Designing a nanobody against an acidic surface of a universal stress protein

How does one protein grip another whose surface is crowded with carboxylates? Charged groups are comfortable in water, and a partner that covers them must repay the hydration they lose. Our target, a universal stress protein from Halobacteria, poses this problem at a site where acidic side chains run along a helix and a loop, beside strands that offer some nonpolar surface.

The target sequence: MYRVVLAIDGVEDRTRRAVSAVADLPEANAEVAVTILNVFEEFDAIDDSGGRVKSSDLFENYETPSSVELAQDLLDQHDIEWTFKREHGDPAEIILNTASDVDADAIVMAPGSRSPVGKVLFGSVTQGVLLDADQPVIVA

The starting binder, a nanobody: QVQLQESGGGLVQPGGSLRLSCAASGTILSQHSYGWYRQAPGKERELVASIKQRGGIKYAESVEGRFTISRDNVKNTLYLQMNSLKPEDTAMYYCRDRFDFSWGQGTQVTVSS

The two are predicted to dock like this:
Amino acid sequence: MYRVVLAIDGVEDRTRRAVSAVADLPEANAEVAVTILNVFEEFDAIDDSGGRVKSSDLFENYETPSSVELAQDLLDQHDIEWTFKREHGDPAEIILNTASDVDADAIVMAPGSRSPVGKVLFGSVTQGVLLDADQPVIVA
Amino acid sequence: QVQLQESGGGLVQPGGSLRLSCAASGTILSQHSYGWYRQAPGKERELVASIKQRGGIKYAESVEGRFTISRDNVKNTLYLQMNSLKPEDTAMYYCRDRFDFSWGQGTQVTVSS
């Protein structure tokens, strides 16, 4: 059994690319199990009125993004086994810890954008994961 | 630690019914896909029925219309209702957590006249 952490944010295009990368793995419907991971990013901010807004205060009402349902639907269409985890914290740290906790063989994620000349642009989360991962990282 | 315990097997005449149960512990039944499998003597273990986390159900063609998979998330238990049993349904029946690759010990179903 090949175990994958699939890091999903709120963007459908990135979700489709990430799931497609998983579906292209050899024998994905028979040999791959996916942990779908969505991370609600931690923050602590002061609003314009001087009030403090913490991500922990918002997380209790955090609804699962539609991109997660899309990932679940696409994985089901490919007959690929999955479970879902949502977490709150620093995205790169949570992704790396989850991969260790589930004994993942790989991490799959999609970059935020491509430059006009076709180069893939890595955000801070992707870069953090790439630098510290003990597993192969598949950047879709 | 995931543990799966099947029960409800036995000897039954053709046309009879049985209900198999699989009690799960160390996991939450609704978070993974589950299935019932069977293995007749000298044959490979085969999928009989599966249920996905969001309720999608599939049956082997040989049992469709006769068997019904279901789950009770409060009791954390998977079921297989088997009606109109035939001699060819004789096998050891297993439940499986398909995400965690966990098997139960099996329960024998024997259909004999």

Residues are numbered sequentially along each chain, not by an antibody convention. Every structure here is computed, and every outcome comes from comparing predicted interfaces, not from measurement.

At the start, the binder's CDR2 sets Lys52 and Lys58 against target Asp79, Gln53 against Trp82, and Arg54 against Gln72, Asp73 and Trp82. Binder Ser33 and Arg98 meet target Glu81, and the backbone of binder Gln31 bonds to Thr83. In CDR3, Phe99 lies on the target's strands and Phe101 on its first residue. Each step makes one change to the best design so far, which we call the parent.

1. Does F101E make binding tighter, looser or the same? Far looser, by prediction. Binder Phe101 rests against target Met1, and with glutamate there the nanobody has no reliably modelled position. Trading a nonpolar contact for a charge may be more than this parent can bear, and we keep the starting design.

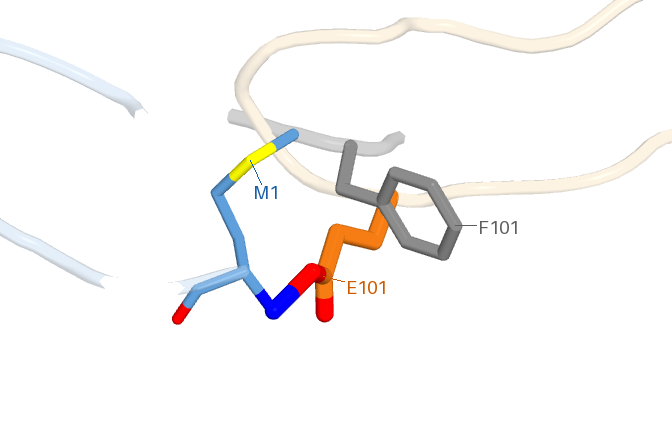
The F101E change near target Met1, with the old side chain in gray, the new one in orange and the target in blue. Here and below, any dashes link polar atoms that lie close in one sampled model; the description keeps to bonds found in a majority of the models.

2. Is G56I worth making? Probably, yes: a gain in binding is predicted. Binder Gly56, in CDR2, has no lasting contact with the target, whereas isoleucine just grazes Asp76 on the target helix. Elsewhere, binder Asp100 gains a salt bridge to target Arg3. So light a touch hardly explains the gain, and a subtle reseating of the binder may contribute. Ile56 is carried forward.

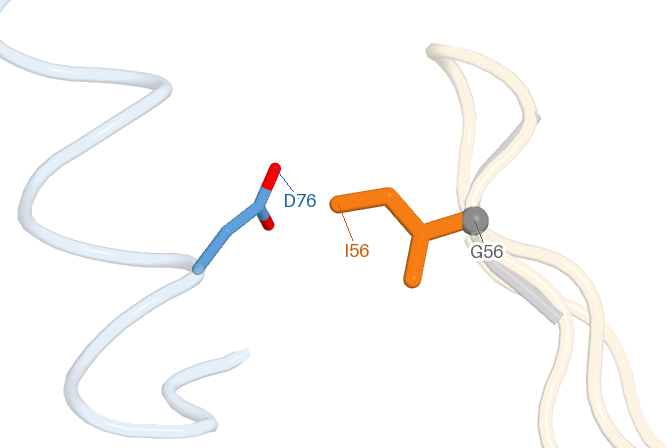
The G56I change beside target Asp76.

3. Is the F99S version a better binder than the parent? No, it is predicted to be a much poorer one. Binder Phe99 nestles among target Ala33, Val34, Glu81, Trp82 and Thr83, while the serine variant yields no trustworthy complex. A small hydroxyl side chain presumably cannot cover the surface that the ring buries. Phe99 stays.

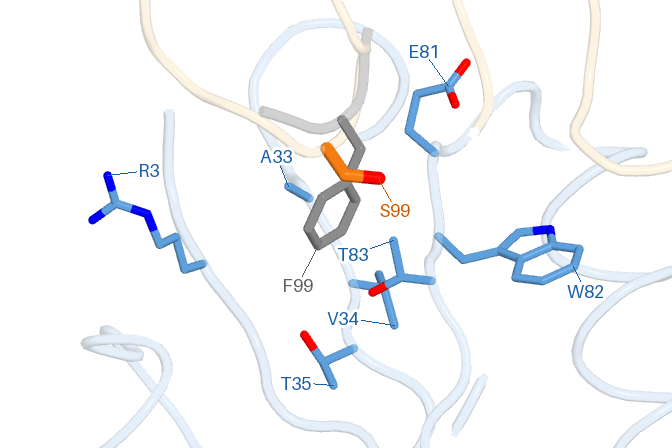
The F99S change with target Arg3, Ala33 to Thr35 and Glu81 to Thr83.

4. What does S33G do to binding? It leaves predicted binding about unaltered. Binder Ser33, in CDR1, hydrogen bonds to target Glu81, which glycine only brushes. Meanwhile binder Lys52 picks up a salt bridge to that same glutamate, perhaps making up for the missing hydroxyl. With no clear gain, the parent keeps its serine.

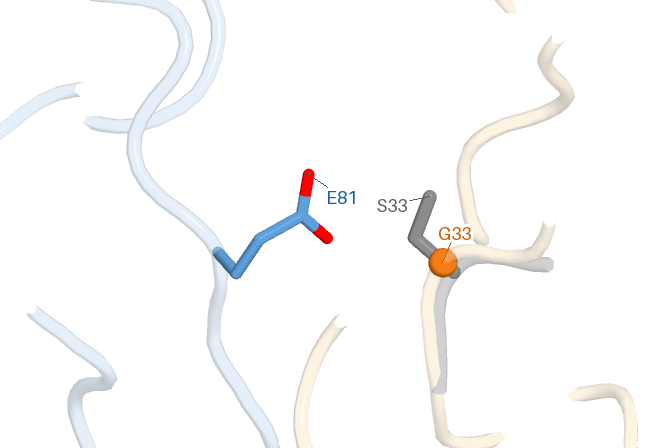
The S33G change beside target Glu81.

5. Does the F99T variant bind less or more avidly than the parent? Much less avidly, the prediction says. The ring of binder Phe99 again leaves its seat around target Val34 and Trp82, and no convincing arrangement takes its place. Threonine has a methyl group more than serine, but is apparently still too small or too polar. The parent stands.

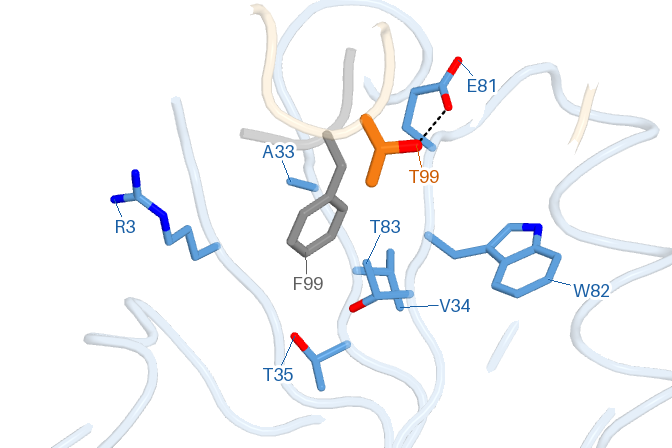
The F99T change with target Arg3, Ala33 to Thr35 and Glu81 to Thr83.

6. Does S33R improve recognition of the target? No, predicted recognition worsens sharply. Binder Ser33 bonds to target Glu81, so we might imagine arginine forming a salt bridge there, yet the variant cannot be placed with confidence. Since glycine is tolerated, the likely trouble is bulk: a complementary charge needs room to fit. We retain Ser33.

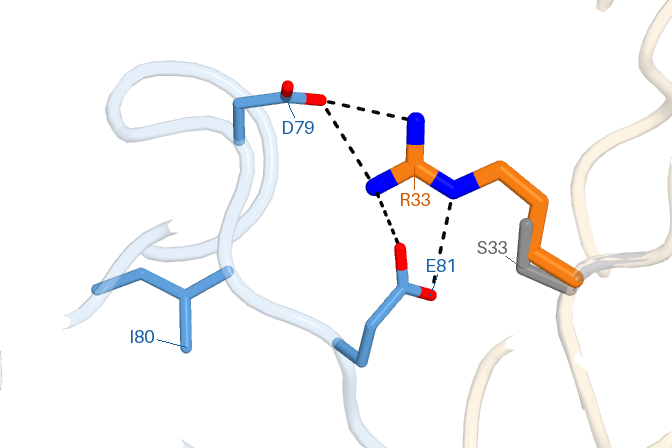
The S33R change near target Asp79, Ile80 and Glu81.

7. What is the verdict on K52R: tighter, looser or the same? Tighter, as modelled. Binder Lys52 leans on target Asp76 and pairs with Asp79. Arginine keeps those contacts, adds salt bridges to Asp76 and Glu81, and hydrogen bonds to the backbone of Ile80. Its broad guanidinium group donates hydrogen bonds in several directions, which probably suits this cluster of oxygens. Arg52 joins Ile56 in the parent.

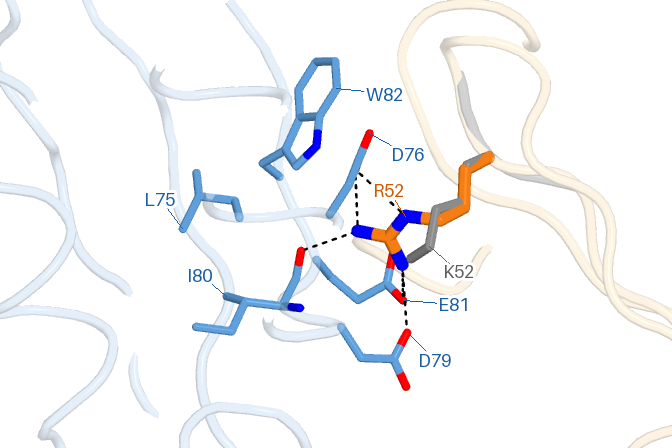
The K52R change among target Leu75, Asp76 and Asp79 to Trp82.

8. Would R52L be worthwhile? Probably not; binding is predicted to fall steeply. Leucine can reproduce neither the salt bridges of binder Arg52 to target Asp76, Asp79 and Glu81 nor its bond to Ile80, and no dependable complex emerges. A hydrocarbon here would plausibly screen carboxylates from water while offering them nothing in return. Arg52 remains.

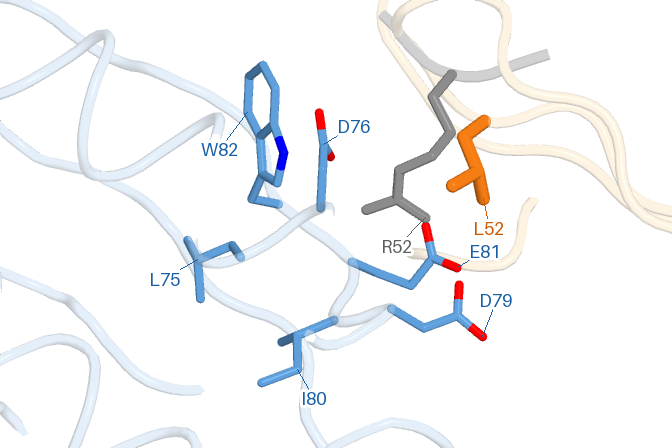
The R52L change among target Leu75, Asp76 and Asp79 to Trp82.

9. Does Q53M give us a better binder than the parent? No, a far poorer one is predicted. Binder Gln53 lies against target Trp82 and hydrogen bonds to its backbone; with methionine, the binding position becomes uncertain. Methionine is similar in length but lacks the amide, which suggests that the hydrogen bond matters. We keep Gln53.

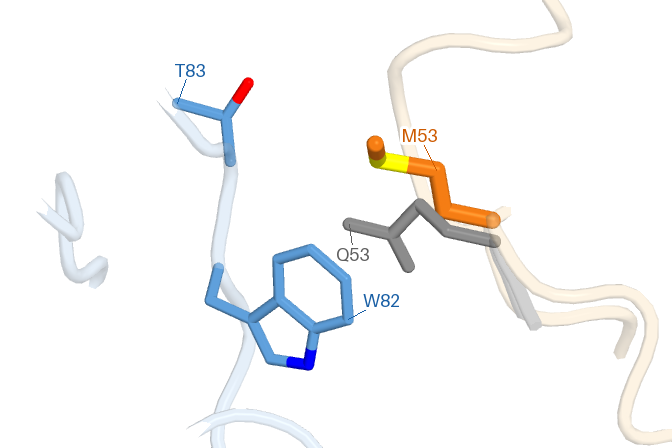
The Q53M change beside target Trp82 and Thr83.

10. How would we sum up the effect of Q53N? Reduced binding is predicted. Like glutamine, binder Asn53 touches target Trp82 and bonds to its backbone, so the contacts alone do not explain the loss. Keeping the amide may be why it fares less badly than methionine, while being a methylene shorter may strain the geometry. Glutamine stays.

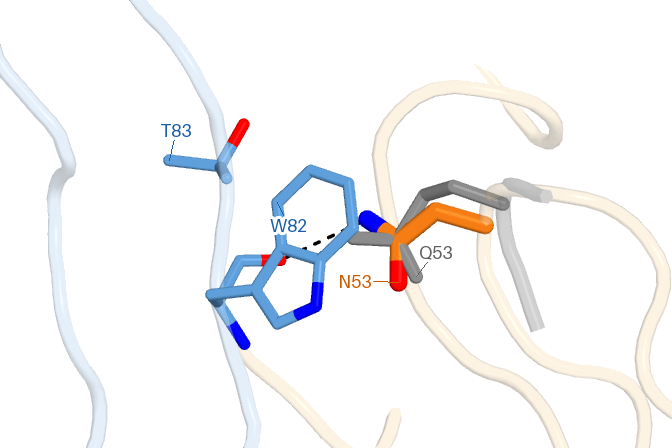
The Q53N change beside target Trp82 and Thr83.

11. With R54I, is the target held less or more avidly? Far less avidly, by computation. Binder Arg54 stretches across target Gln72 and Trp82, forms a salt bridge with Asp73 and bonds to the backbone of Glu69. The isoleucine variant finds no clear binding position, probably because a short, branched hydrocarbon has neither the reach nor the charged tip. The parent is unchanged.

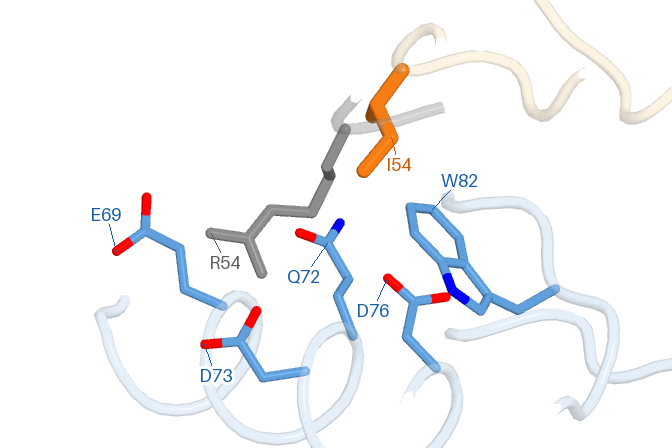
The R54I change with target Glu69, Gln72, Asp73, Asp76 and Trp82.

12. Does F101I confer better recognition? No, recognition is predicted to worsen greatly. Binder Phe101 still lies against target Met1 in this parent, and with isoleucine the modelled complex is unreliable. Being nonpolar is apparently not enough here; branching close to the backbone may fit badly where a flat ring sits well. We set this change aside.

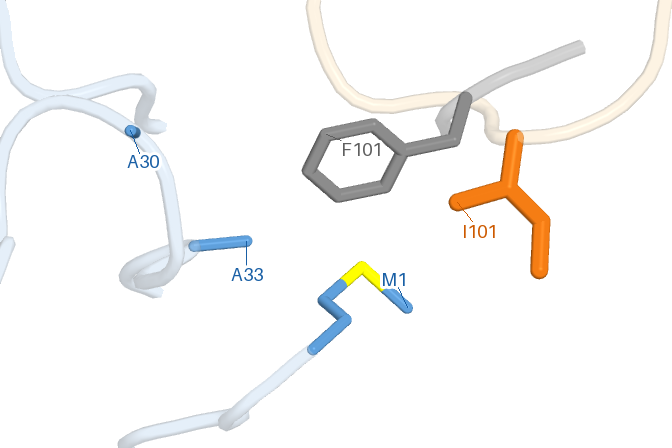
The F101I variant laid onto the earlier design's pose, with target Met1, Ala30 and Ala33.

13. And F101W: tighter, looser or the same? About the same, in the prediction. Binder Trp101 preserves the contact with target Met1 and also reaches target Glu31. One aromatic ring seems able to stand in for another, but the extra contact brings no evident benefit, so the change is not kept.

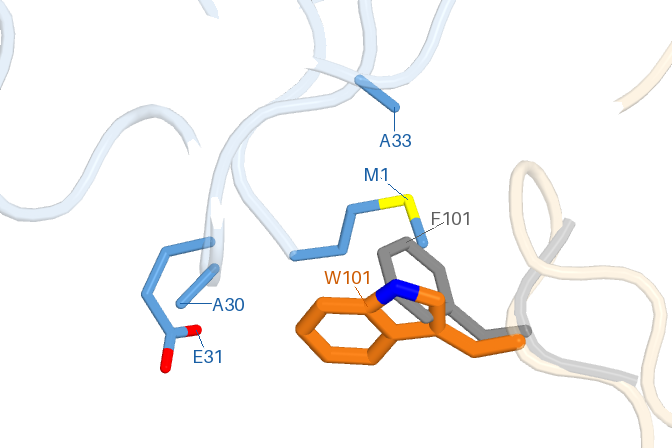
The F101W change with target Met1, Ala30, Glu31 and Ala33.

14. Is F101E worth making in the present parent? Probably, yes: binding is expected to improve. Binder Glu101 still lies against target Met1, and adds a hydrogen bond to its backbone and a salt bridge to target Arg3. The backbone of binder Phe99 also gains a bond to Arg3. Recall that this very change fares badly in step 1. The parent now carries Ile56 and Arg52, which may anchor the binder well enough for glutamate to find its partners, though we cannot separate their roles. Glu101 is carried forward.

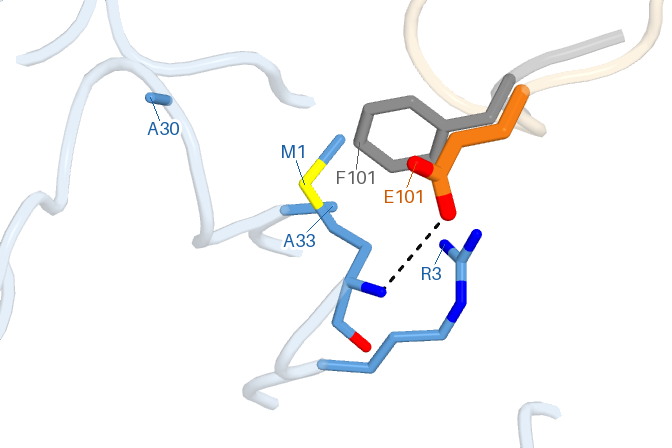
The F101E change with target Met1, Arg3, Ala30 and Ala33.

15. Does R52Y help the binder recognise its target? No, modelled recognition becomes far worse. Binder Arg52 engages target Asp76, Asp79, Glu81 and the Ile80 backbone, whereas tyrosine scarcely reaches Asp79. Binder Ile56 also loses its packing against Asp76. A neutral ring, even with a hydroxyl, seems no substitute for a positive charge here, and we keep arginine.

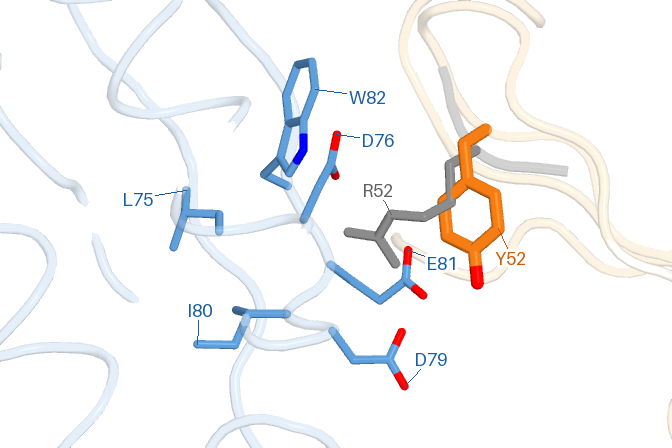
The R52Y change among target Leu75, Asp76 and Asp79 to Trp82.

The best design overall combines G56I, K52R and F101E. It is predicted to bind far better than the starting nanobody, and its interface is modelled with confidence.

Its sequence: QVQLQESGGGLVQPGGSLRLSCAASGTILSQHSYGWYRQAPGKERELVASIRQRGIIKYAESVEGRFTISRDNVKNTLYLQMNSLKPEDTAMYYCRDRFDESWGQGTQVTVSS

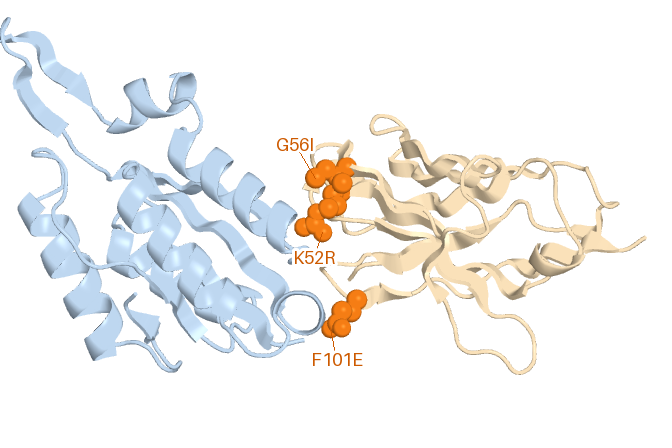
The whole final complex, with the target in pale blue, the binder in pale orange and the side chains that differ from the start as orange spheres.

So what does this target want from a binder? Along its acidic helix and loop, the predictions favor long, positive side chains: binder Arg52 among target Asp76, Asp79 and Glu81, and binder Arg54 at Asp73. Binder Lys58 and Arg98 add salt bridges, though no step tests them. The predictions also favor a glutamine amide at binder position 53 for the backbone of target Trp82, isoleucine at 56 against target Asp76, and the ring of Phe99 over the strands. At binder position 101, an aromatic ring serves against target Met1, while glutamate, which also pairs with target Arg3, is preferred in the design that already has Ile56 and Arg52.

In the binder, the predictions disfavor leucine or tyrosine at 52, a missing or shortened amide at 53, isoleucine at 54 or 101, and small polar residues at 99. They also favor keeping position 33 small: even on so acidic a surface, positive charge appears to help only where it fits.